Client: What is the target, and where does the binder sit?

Consultant: It is carbon monoxide dehydrogenase from an Acidobacteriota bacterium, possibly just one domain. The site is a largely hydrophobic surface formed by strands, loops and helices. All structures here are modeled, so every effect on binding is a prediction rather than a measurement.

Client: Here is the target sequence: MDVSATYTFAAPKDQVWALLIDPAVIGTCLPGCESMEQIGPDRYKATITIRIAAITGKYEGTVEMTDKHEPSGYTLVVEGKGKPGFVKGSATVSLDDADDKTTTAVNVVGKAQVGGTIARVGQRLLGSVSKMMMDRFFTCLQERVNTTPERAS

The starting design is a 91-residue minibinder: GPEIDFDFDLDEEEEAEFVQIMAQIIDLFFENGGDEDSEEKFEELVRKIYKLVYENRGGDPNDEEKFESLKRFLKEFVQFLYLFYLLFFFV

Backbone model:
């Protein structure tokens, strides 16, 4: 499964970088995320609880940041397993000044391997749903920049 | 891989509808906390998916076993997509 997008932020690159690498800020834009725990240098464990119609799921996975070039880019390497299948993949995030350094373009290019029963949905449809989720996440981050980029401290 | 009775080979218009329904399902997961109204709304959305991937492909609109199977699959699908989604954006 492949996804890519570009998102424009109304802030300088250093400010957007600080927002993207702050787990507390990221957590406010990921509904259902209950905790993010650093388990090593650039490694995090996330716990997710999902509730609907009296069904509760708990999922855990790991994220590792590699190729970190502050304030311009990094790569995330991710793994997760659950009963219906697994995900393993990576996403490269790069930041470029747009216009007069008052805006920043964030470019995301991701690849993932998905296995188990859910893989029968197909790569195109998985990609489309993943893009929708990614758009919602980055829209949330854009709102944080526009209203209160530093109040999360 | 496992055989699934549902057909996810959607055209462009059907794919857009599928994605919009999935967006509503995700919103429901995170807005309501799992009360009875949330379950009824979830089943309404599952019925729309059932039409796209089964009824419109010649499937029986009244097959309650297939409907419950799709509902279970979609619950797992959203949970798995959410795990995948979160794992890509953690730092």
């Amino acid at each position: 499964m492949d996804v890519s997008a570009t998102y424009t932020f109304a802030a300088p690159k250093d400010q957007v970088w600080a927002l993207l690498i702050d787990p507390a800020v990221i957590g406010t834009c990921l509904p259902g995320c209950e905790s993010m725990e650093q388990i090593g240098p650039d490694r995090y464990k996330a716990t997710i609880t999902i509730r609907i119609a009296a069904i509760t799921g708990k999922y855990e996975g790991t994220v590792e940041m590699t190729d970190k070039h502050e304030p311009s880019g990094y790569t995330l390497v991710v793994e997760g397993k659950g009963k219906p299948g697994f995900v393993k993949g990576s996403a490269t995030v790069s930041l470029d000044d747009a216009d007069d350094k008052t805006t920043t373009a964030v470019n995301v290019v991701g690849k993932a391997q998905v296995g188990g029963t859910i893989a029968r949905v197909g790569q195109r449809l998985l990609g489309s749903v993943s893009k929708m989720m990614m758009d919602r996440f980055f829209t949330c981050l854009q709102e944080r920049v526009n209203t209160t980029p530093e109040r999360a401290s | 891989g496992p055989e699934i009775d549902f057909d996810f080979d959607l055209d462009e218009e059907e794919e857009a509808e599928f994605v919009q329904i999935m967006a509503q399902i995700i919103d429901l997961f995170f807005e309501n906390g799992g009360d009875e109204d949330s379950e009824e709304k979830f089943e309404e959305l599952v019925r729309k998916i059932y039409k796209l991937v089964y009824e419109n492909r010649g499937g029986d609109p009244n097959d309650e076993e297939k409907f419950e199977s799709l509902k279970r699959f979609l619950k797992e699908f959203v949970q798995f997509l959410y795990l995948f989604y979160l794992l890509f954006f953690f730092v």

What does E15Y do in the binder's first helix?

Consultant: It is predicted to destabilize the complex. Binder E15 forms a salt bridge with target R124 and a hydrogen bond with S128. Tyrosine keeps the latter and bonds to the R124 backbone, but has no charge. Binder E12 takes over the salt bridge while binder L10 loses its backbone bond to R124, so the replacement network seems poorer.

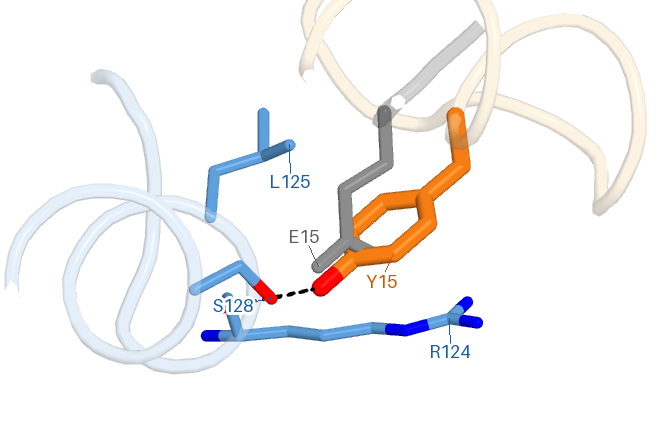
E15Y beside target R124, L125 and S128, with the old side chain gray, the new one orange and target residues blue. The close-ups each come from a single predicted structure, whose polar contacts are dashed; the description keeps to bonds found in a majority of the models.

Client: And A23G with F89R?

Consultant: This mutant performs about like the start in silico. In the first helix, glycine trades alanine's contact with target M132 for a backbone bond to R136. In the third, arginine reaches target I26, C33 and M36, where phenylalanine made little contact. Neither substitution is kept.

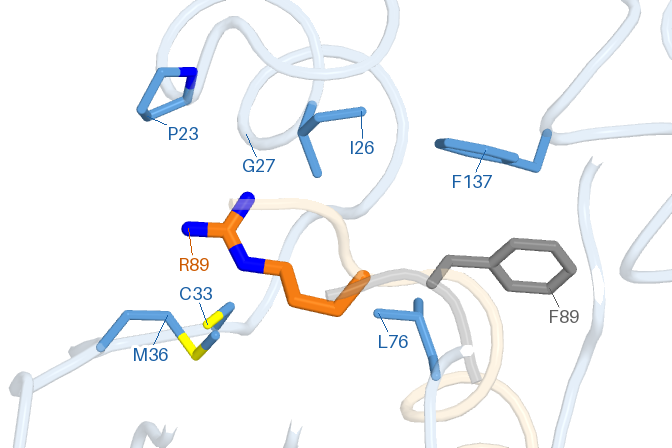
F89R near target I26, C33 and M36.

Client: What about I4E, F8V, F77Y and F90V?

Consultant: Together they underperform in silico. Binder position 4 has no steady contact either way, and Y77 keeps the same partners. Valine at loop position 8 loses target V121 and L125, while valine at 90 retains target M36 but exchanges V63 for I26. Lost aromatic packing is a plausible cause, though no substitution is isolated.

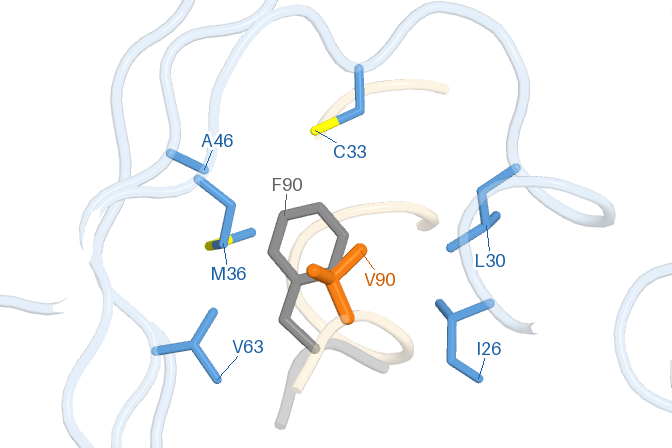
F90V among target I26, M36 and V63.

Client: How do P2K, F30L, G34A and F73G fare?

Consultant: They are predicted to destabilize the complex greatly. Binder position 2 stays off the interface, L30 still meets target P31, and A34 settles against target A53 and A54. Glycine at 73, however, abandons target T117, I118 and V121, which makes it the leading suspect.

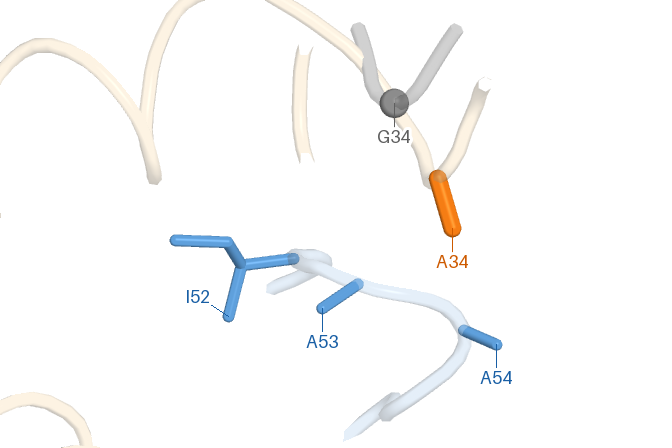
G34A beside target I52, A53 and A54.

Client: And F73N alone?

Consultant: It underperforms in silico. Small, polar asparagine loses the same three target residues in the binder's third helix, and binder F8 also slips off target V121 and L125. That patch apparently needs a large nonpolar cover.

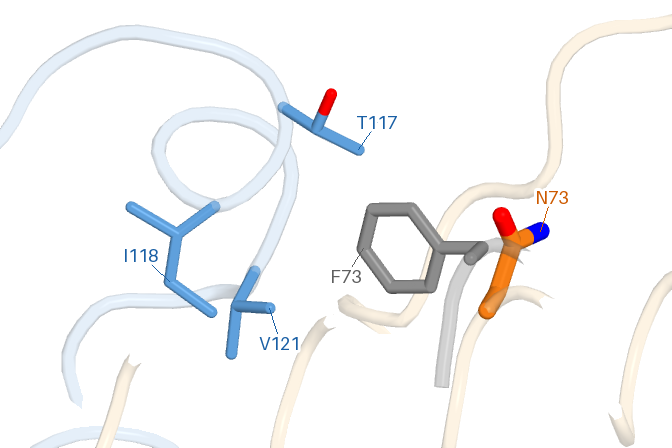
F73N near target T117, I118 and V121.

Client: What happens with F80L, L87H, F89L and F90K?

Consultant: The set is predicted to destabilize the complex, despite new contacts. Binder L80 loses target V114 but reaches P84 and G85. Binder H87 bonds to the backbone of target S90 and K111, L89 meets target F137 and F138, and K90 lies against target M36, V63 and L76. Burying polar groups may be costly here, but the contacts don't settle it.

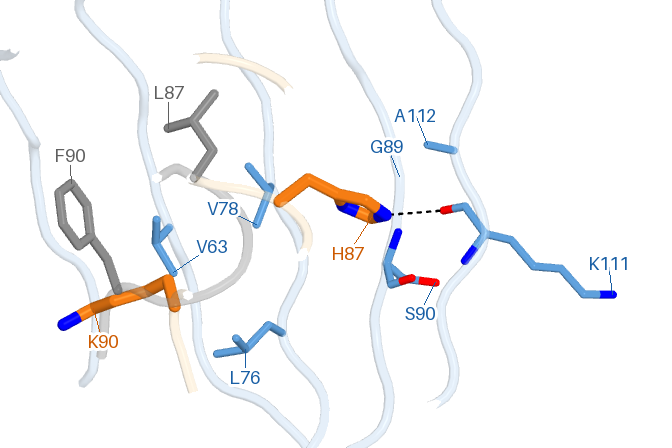
F90K and L87H among target V63, L76, V78, S90 and K111.

Client: And Q79S with V91Q?

Consultant: Predicted stability is about unchanged. Serine in the third helix still touches target Y59 but loses glutamine's hydrogen bond to it and the contact with I50. The binder's terminal V91 only grazes the target in this design, so glutamine has little to lose there.

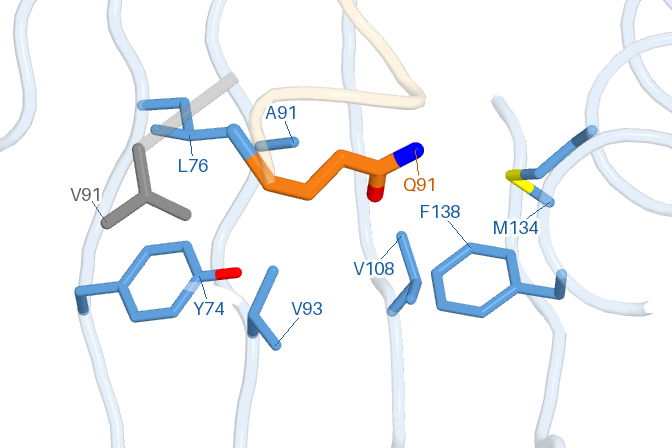
V91Q near target Y74, L76 and F138, with the old binder laid onto the new pose.

Client: What does L83F do?

Consultant: It is predicted to stabilize the complex and becomes the running best. Leucine in the third helix rests on target Y59, G80 and K81, and phenylalanine adds I48 and E60. A flat ring likely suits this strand surface, where glycine leaves room. Binder Q79 also gains bonds to the backbone of target I50 and I55.

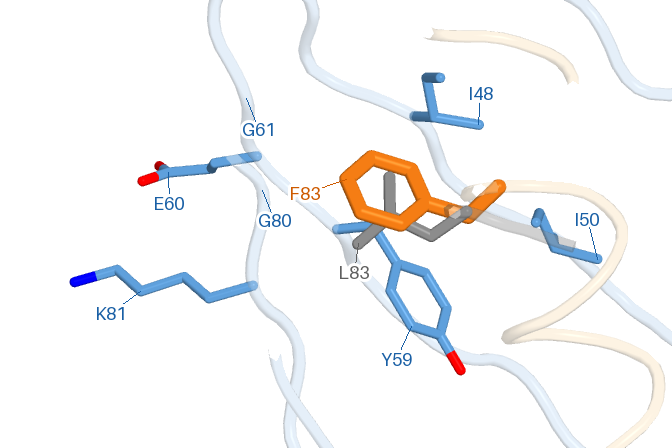
L83F against target I48, Y59, E60, G80 and K81.

Client: From there, what about F83R, Y85F, L87I and F89I?

Consultant: This mutant underperforms the running best in silico, and the pose shifts. Binder R83 gives up the ring's packing for one bond to the target K81 backbone. Binder F85 lacks the hydroxyl that bonded to target S130, I87 loses target G61 and V63, and I89 loses target F138. Any of these could contribute.

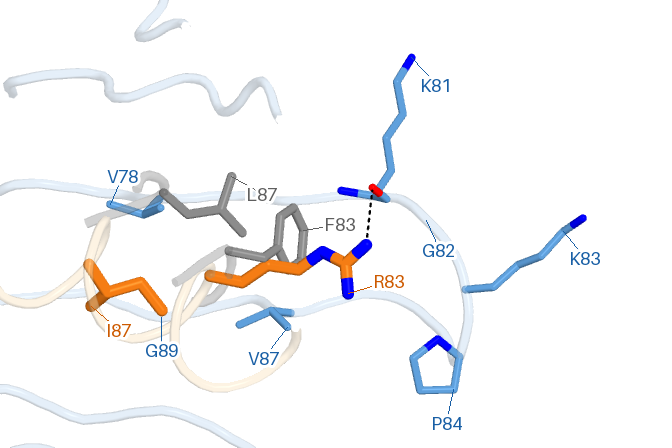
F83R and L87I near target V78, K81 and G89, with the old binder laid onto the new pose.

Client: And Q79S by itself?

Consultant: It neither outperforms nor underperforms in silico. Serine loses the bonds to the target I50 and I55 backbone but keeps one to Y59, while binder F29 and V78 pick up target I55. Those backbone bonds look dispensable, so they probably don't explain the gain from L83F.

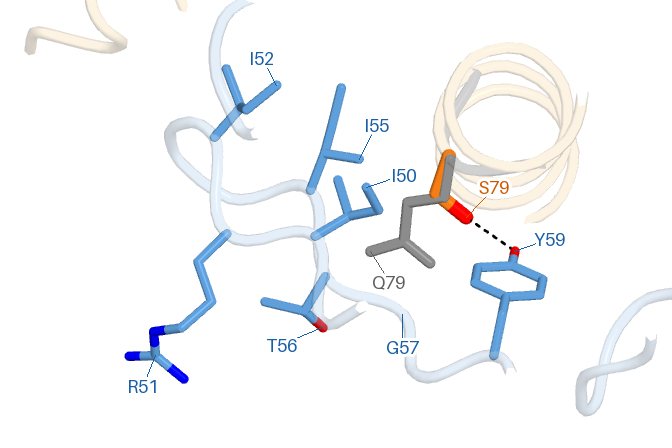
Q79S beside target I50, I55 and Y59.

Client: What about F84L and L87I?

Consultant: The complex is predicted to be about as stable as before. Binder L84 keeps target V87 but loses M1 and A112, and isoleucine at 87 retains target G61, V63 and V78. Both third-helix positions seem to tolerate these nonpolar swaps.

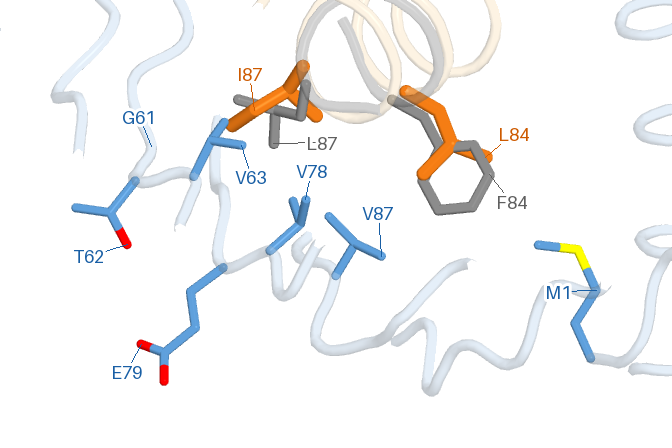
L87I and F84L near target M1, G61, V63, V78 and V87.

Client: And L86F?

Consultant: In silico, it roughly matches the running best. The ring keeps leucine's contacts with target C33 and I48 and exchanges L30 for M36. The extra bulk appears to fit without adding anything.

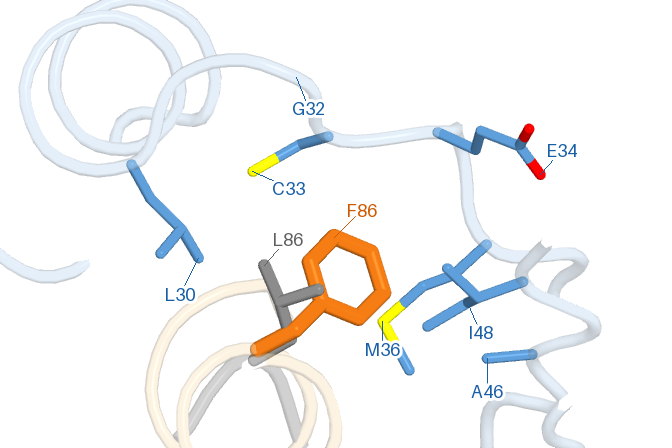
L86F among target L30, C33, M36 and I48.

Client: How about D27R, L81Y, F84M and F89N?

Consultant: They underperform by a wide margin in silico. Arginine at binder position 27 removes the salt bridge to target R136 and puts a like charge nearby. Binder Y81 moves from target V129 and M133 to L125 and L126, M84 loses target M1 and A112, and N89 largely leaves target F137 and F138. Binder F8 and L10 lose contacts too, so the damage looks widespread.

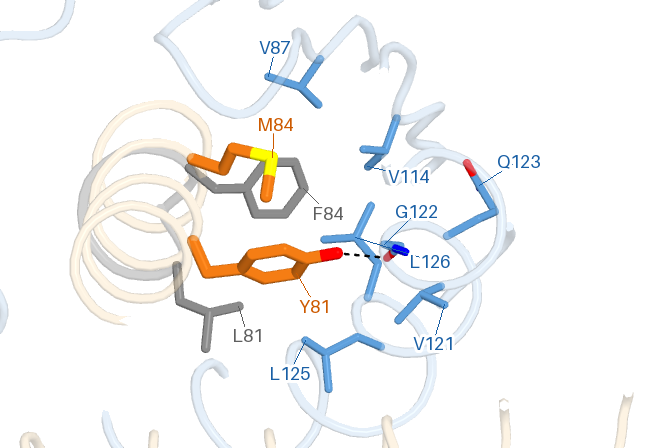
L81Y and F84M near target V87, V114, L125 and L126.

Client: What does F83W do?

Consultant: It leaves predicted stability about the same. Tryptophan covers target I48, Y59, G80 and K81 as phenylalanine does, exchanging E60 for V87. Either aromatic seems to serve, and binder F83 stays.

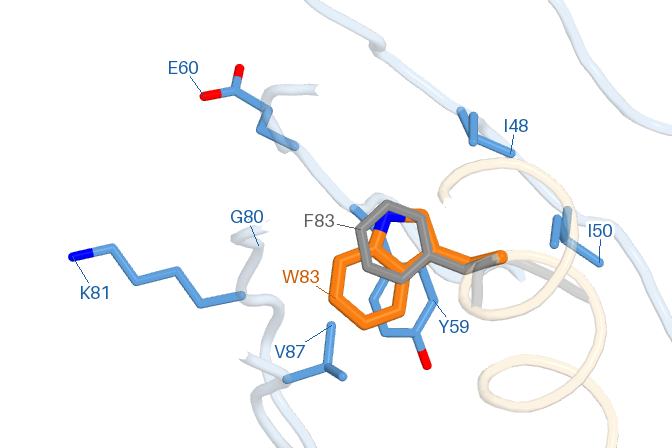
F83W against target I48, Y59, G80, K81 and V87.

Client: And Y85H with F90H?

Consultant: The pair outperforms in silico and joins L83F in the running best. Binder H85 keeps tyrosine's bond to the target S130 backbone, though it touches fewer residues. In the terminal loop, H90 keeps target C33, trades P23 and M36 for I26, and bonds to the L30 backbone. Histidine may suit these spots by combining a ring with hydrogen bonding, but the credit can't be divided.

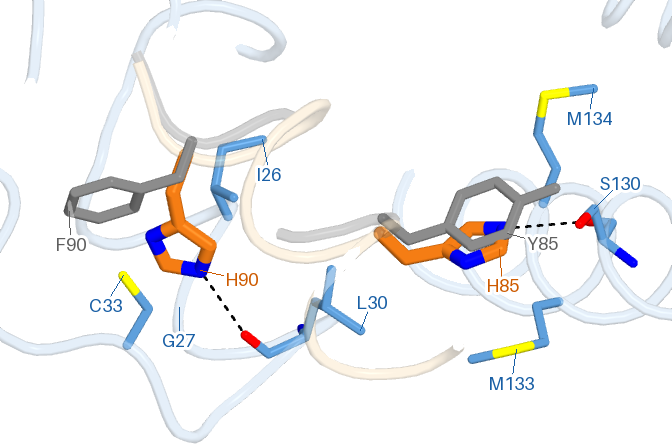
Y85H and F90H near target I26, L30, C33, S130 and M133.

Client: What about F8L, F18Y, E39W and F83I?

Consultant: A large destabilization of the complex is predicted. Binder L8 loses target R120, V121 and L125, and I83 loses target E60 and G80. Binder Y18 keeps its partners, while W39 in the second helix gains target I55. Removing two well-placed rings probably outweighs that gain.

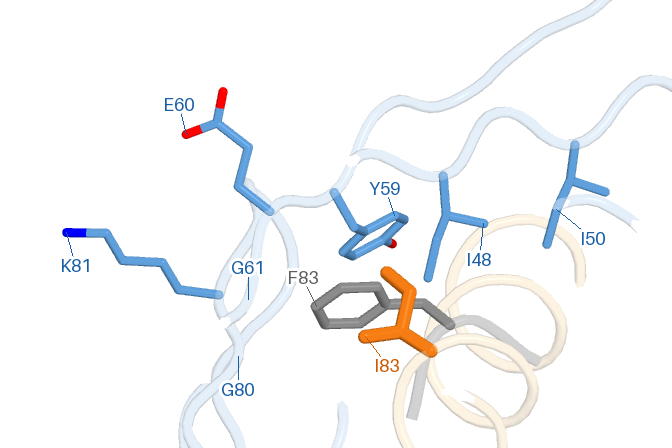
F83I near target I48, Y59, E60 and G80.

Client: And I26Q, G34Q, E76N and L81M?

Consultant: These are predicted to stabilize the complex, and all four enter the running best. Binder Q26 still touches target M133 and adds a hydrogen bond to R136. Loop residue Q34 bonds to the backbone of target R51 and A53, where glycine had no steady contact. Binder N76 stays on target P84, and flexible M81 adds target L126 and S130 to V129 and M133. Both the new bonds and the fuller packing may help.

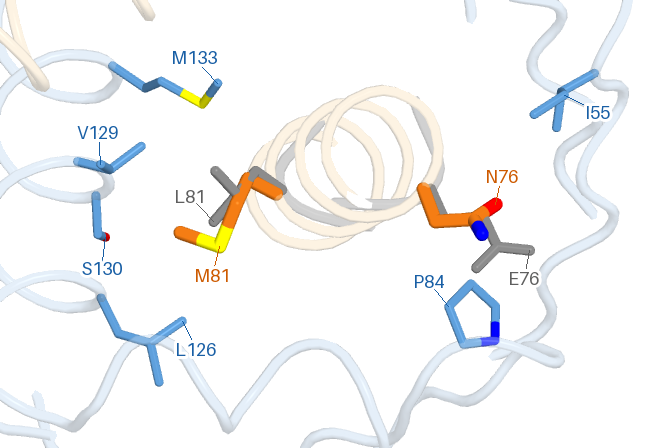
L81M and E76N near target P84, L126, V129, S130 and M133.

Client: What does V91G do?

Consultant: It underperforms severely in silico. Binder V91 now nestles among target Y44, V63, M65 and L76, and glycine loses all four. The bond from binder Q26 to target R136 also disappears. V91Q was tolerated alongside Q79S when this position hardly touched the target, so its importance seems to depend on how the tail is seated.

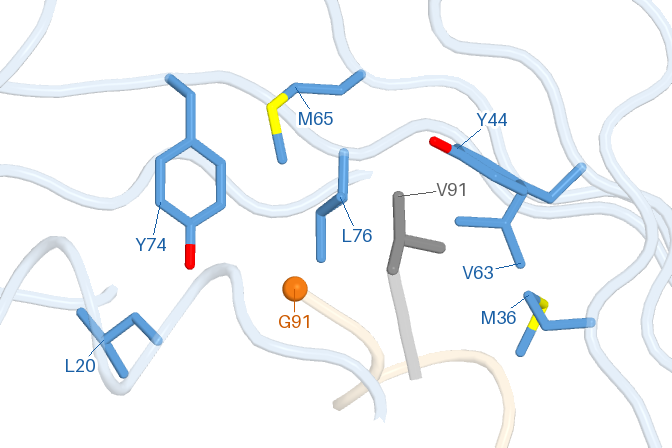
V91G among target Y44, V63, M65 and L76.

Client: Which design is best overall?

Consultant: The one carrying I26Q, G34Q, E76N, L81M, L83F, Y85H and F90H. It far outperforms the start in silico, with a confidently predicted interface.

Its sequence is: GPEIDFDFDLDEEEEAEFVQIMAQIQDLFFENGQDEDSEEKFEELVRKIYKLVYENRGGDPNDEEKFESLKRFLKNFVQFMYFFHLLFFHV

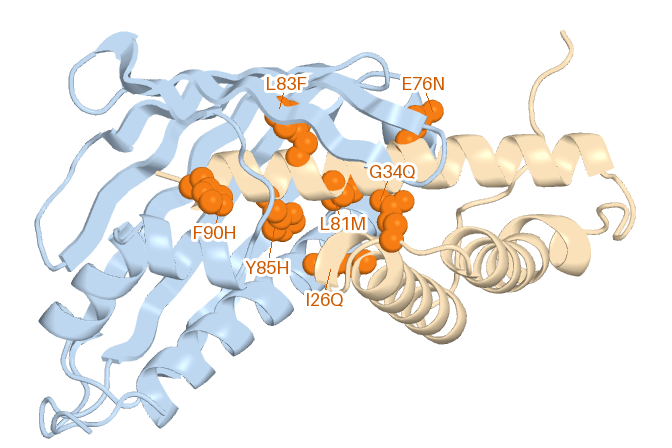
The final complex, with the target pale blue, the binder pale orange and side chains that differ from the start as orange spheres.

Client: So what does this target want from a binder?

Consultant: The predictions favor a largely hydrophobic third helix with polar contacts around it. They support an aromatic at binder position 83 over target Y59 and G80, a large nonpolar residue at 73 against target I118 and V121, and valine at 91 once the tail is seated. Glutamate at 15 suits target R124. Evidence from grouped substitutions also favors phenylalanine at 8, aspartate at 27 facing target R136, methionine at 81, histidines at 85 and 90, and glutamines at 26 and 34.

Binder positions 79, 84, 86 and 87 accept some variation. The predictions argue against stripping the nonpolar anchors, removing the acids that face target arginines, or assuming that more contacts always mean a more stable complex.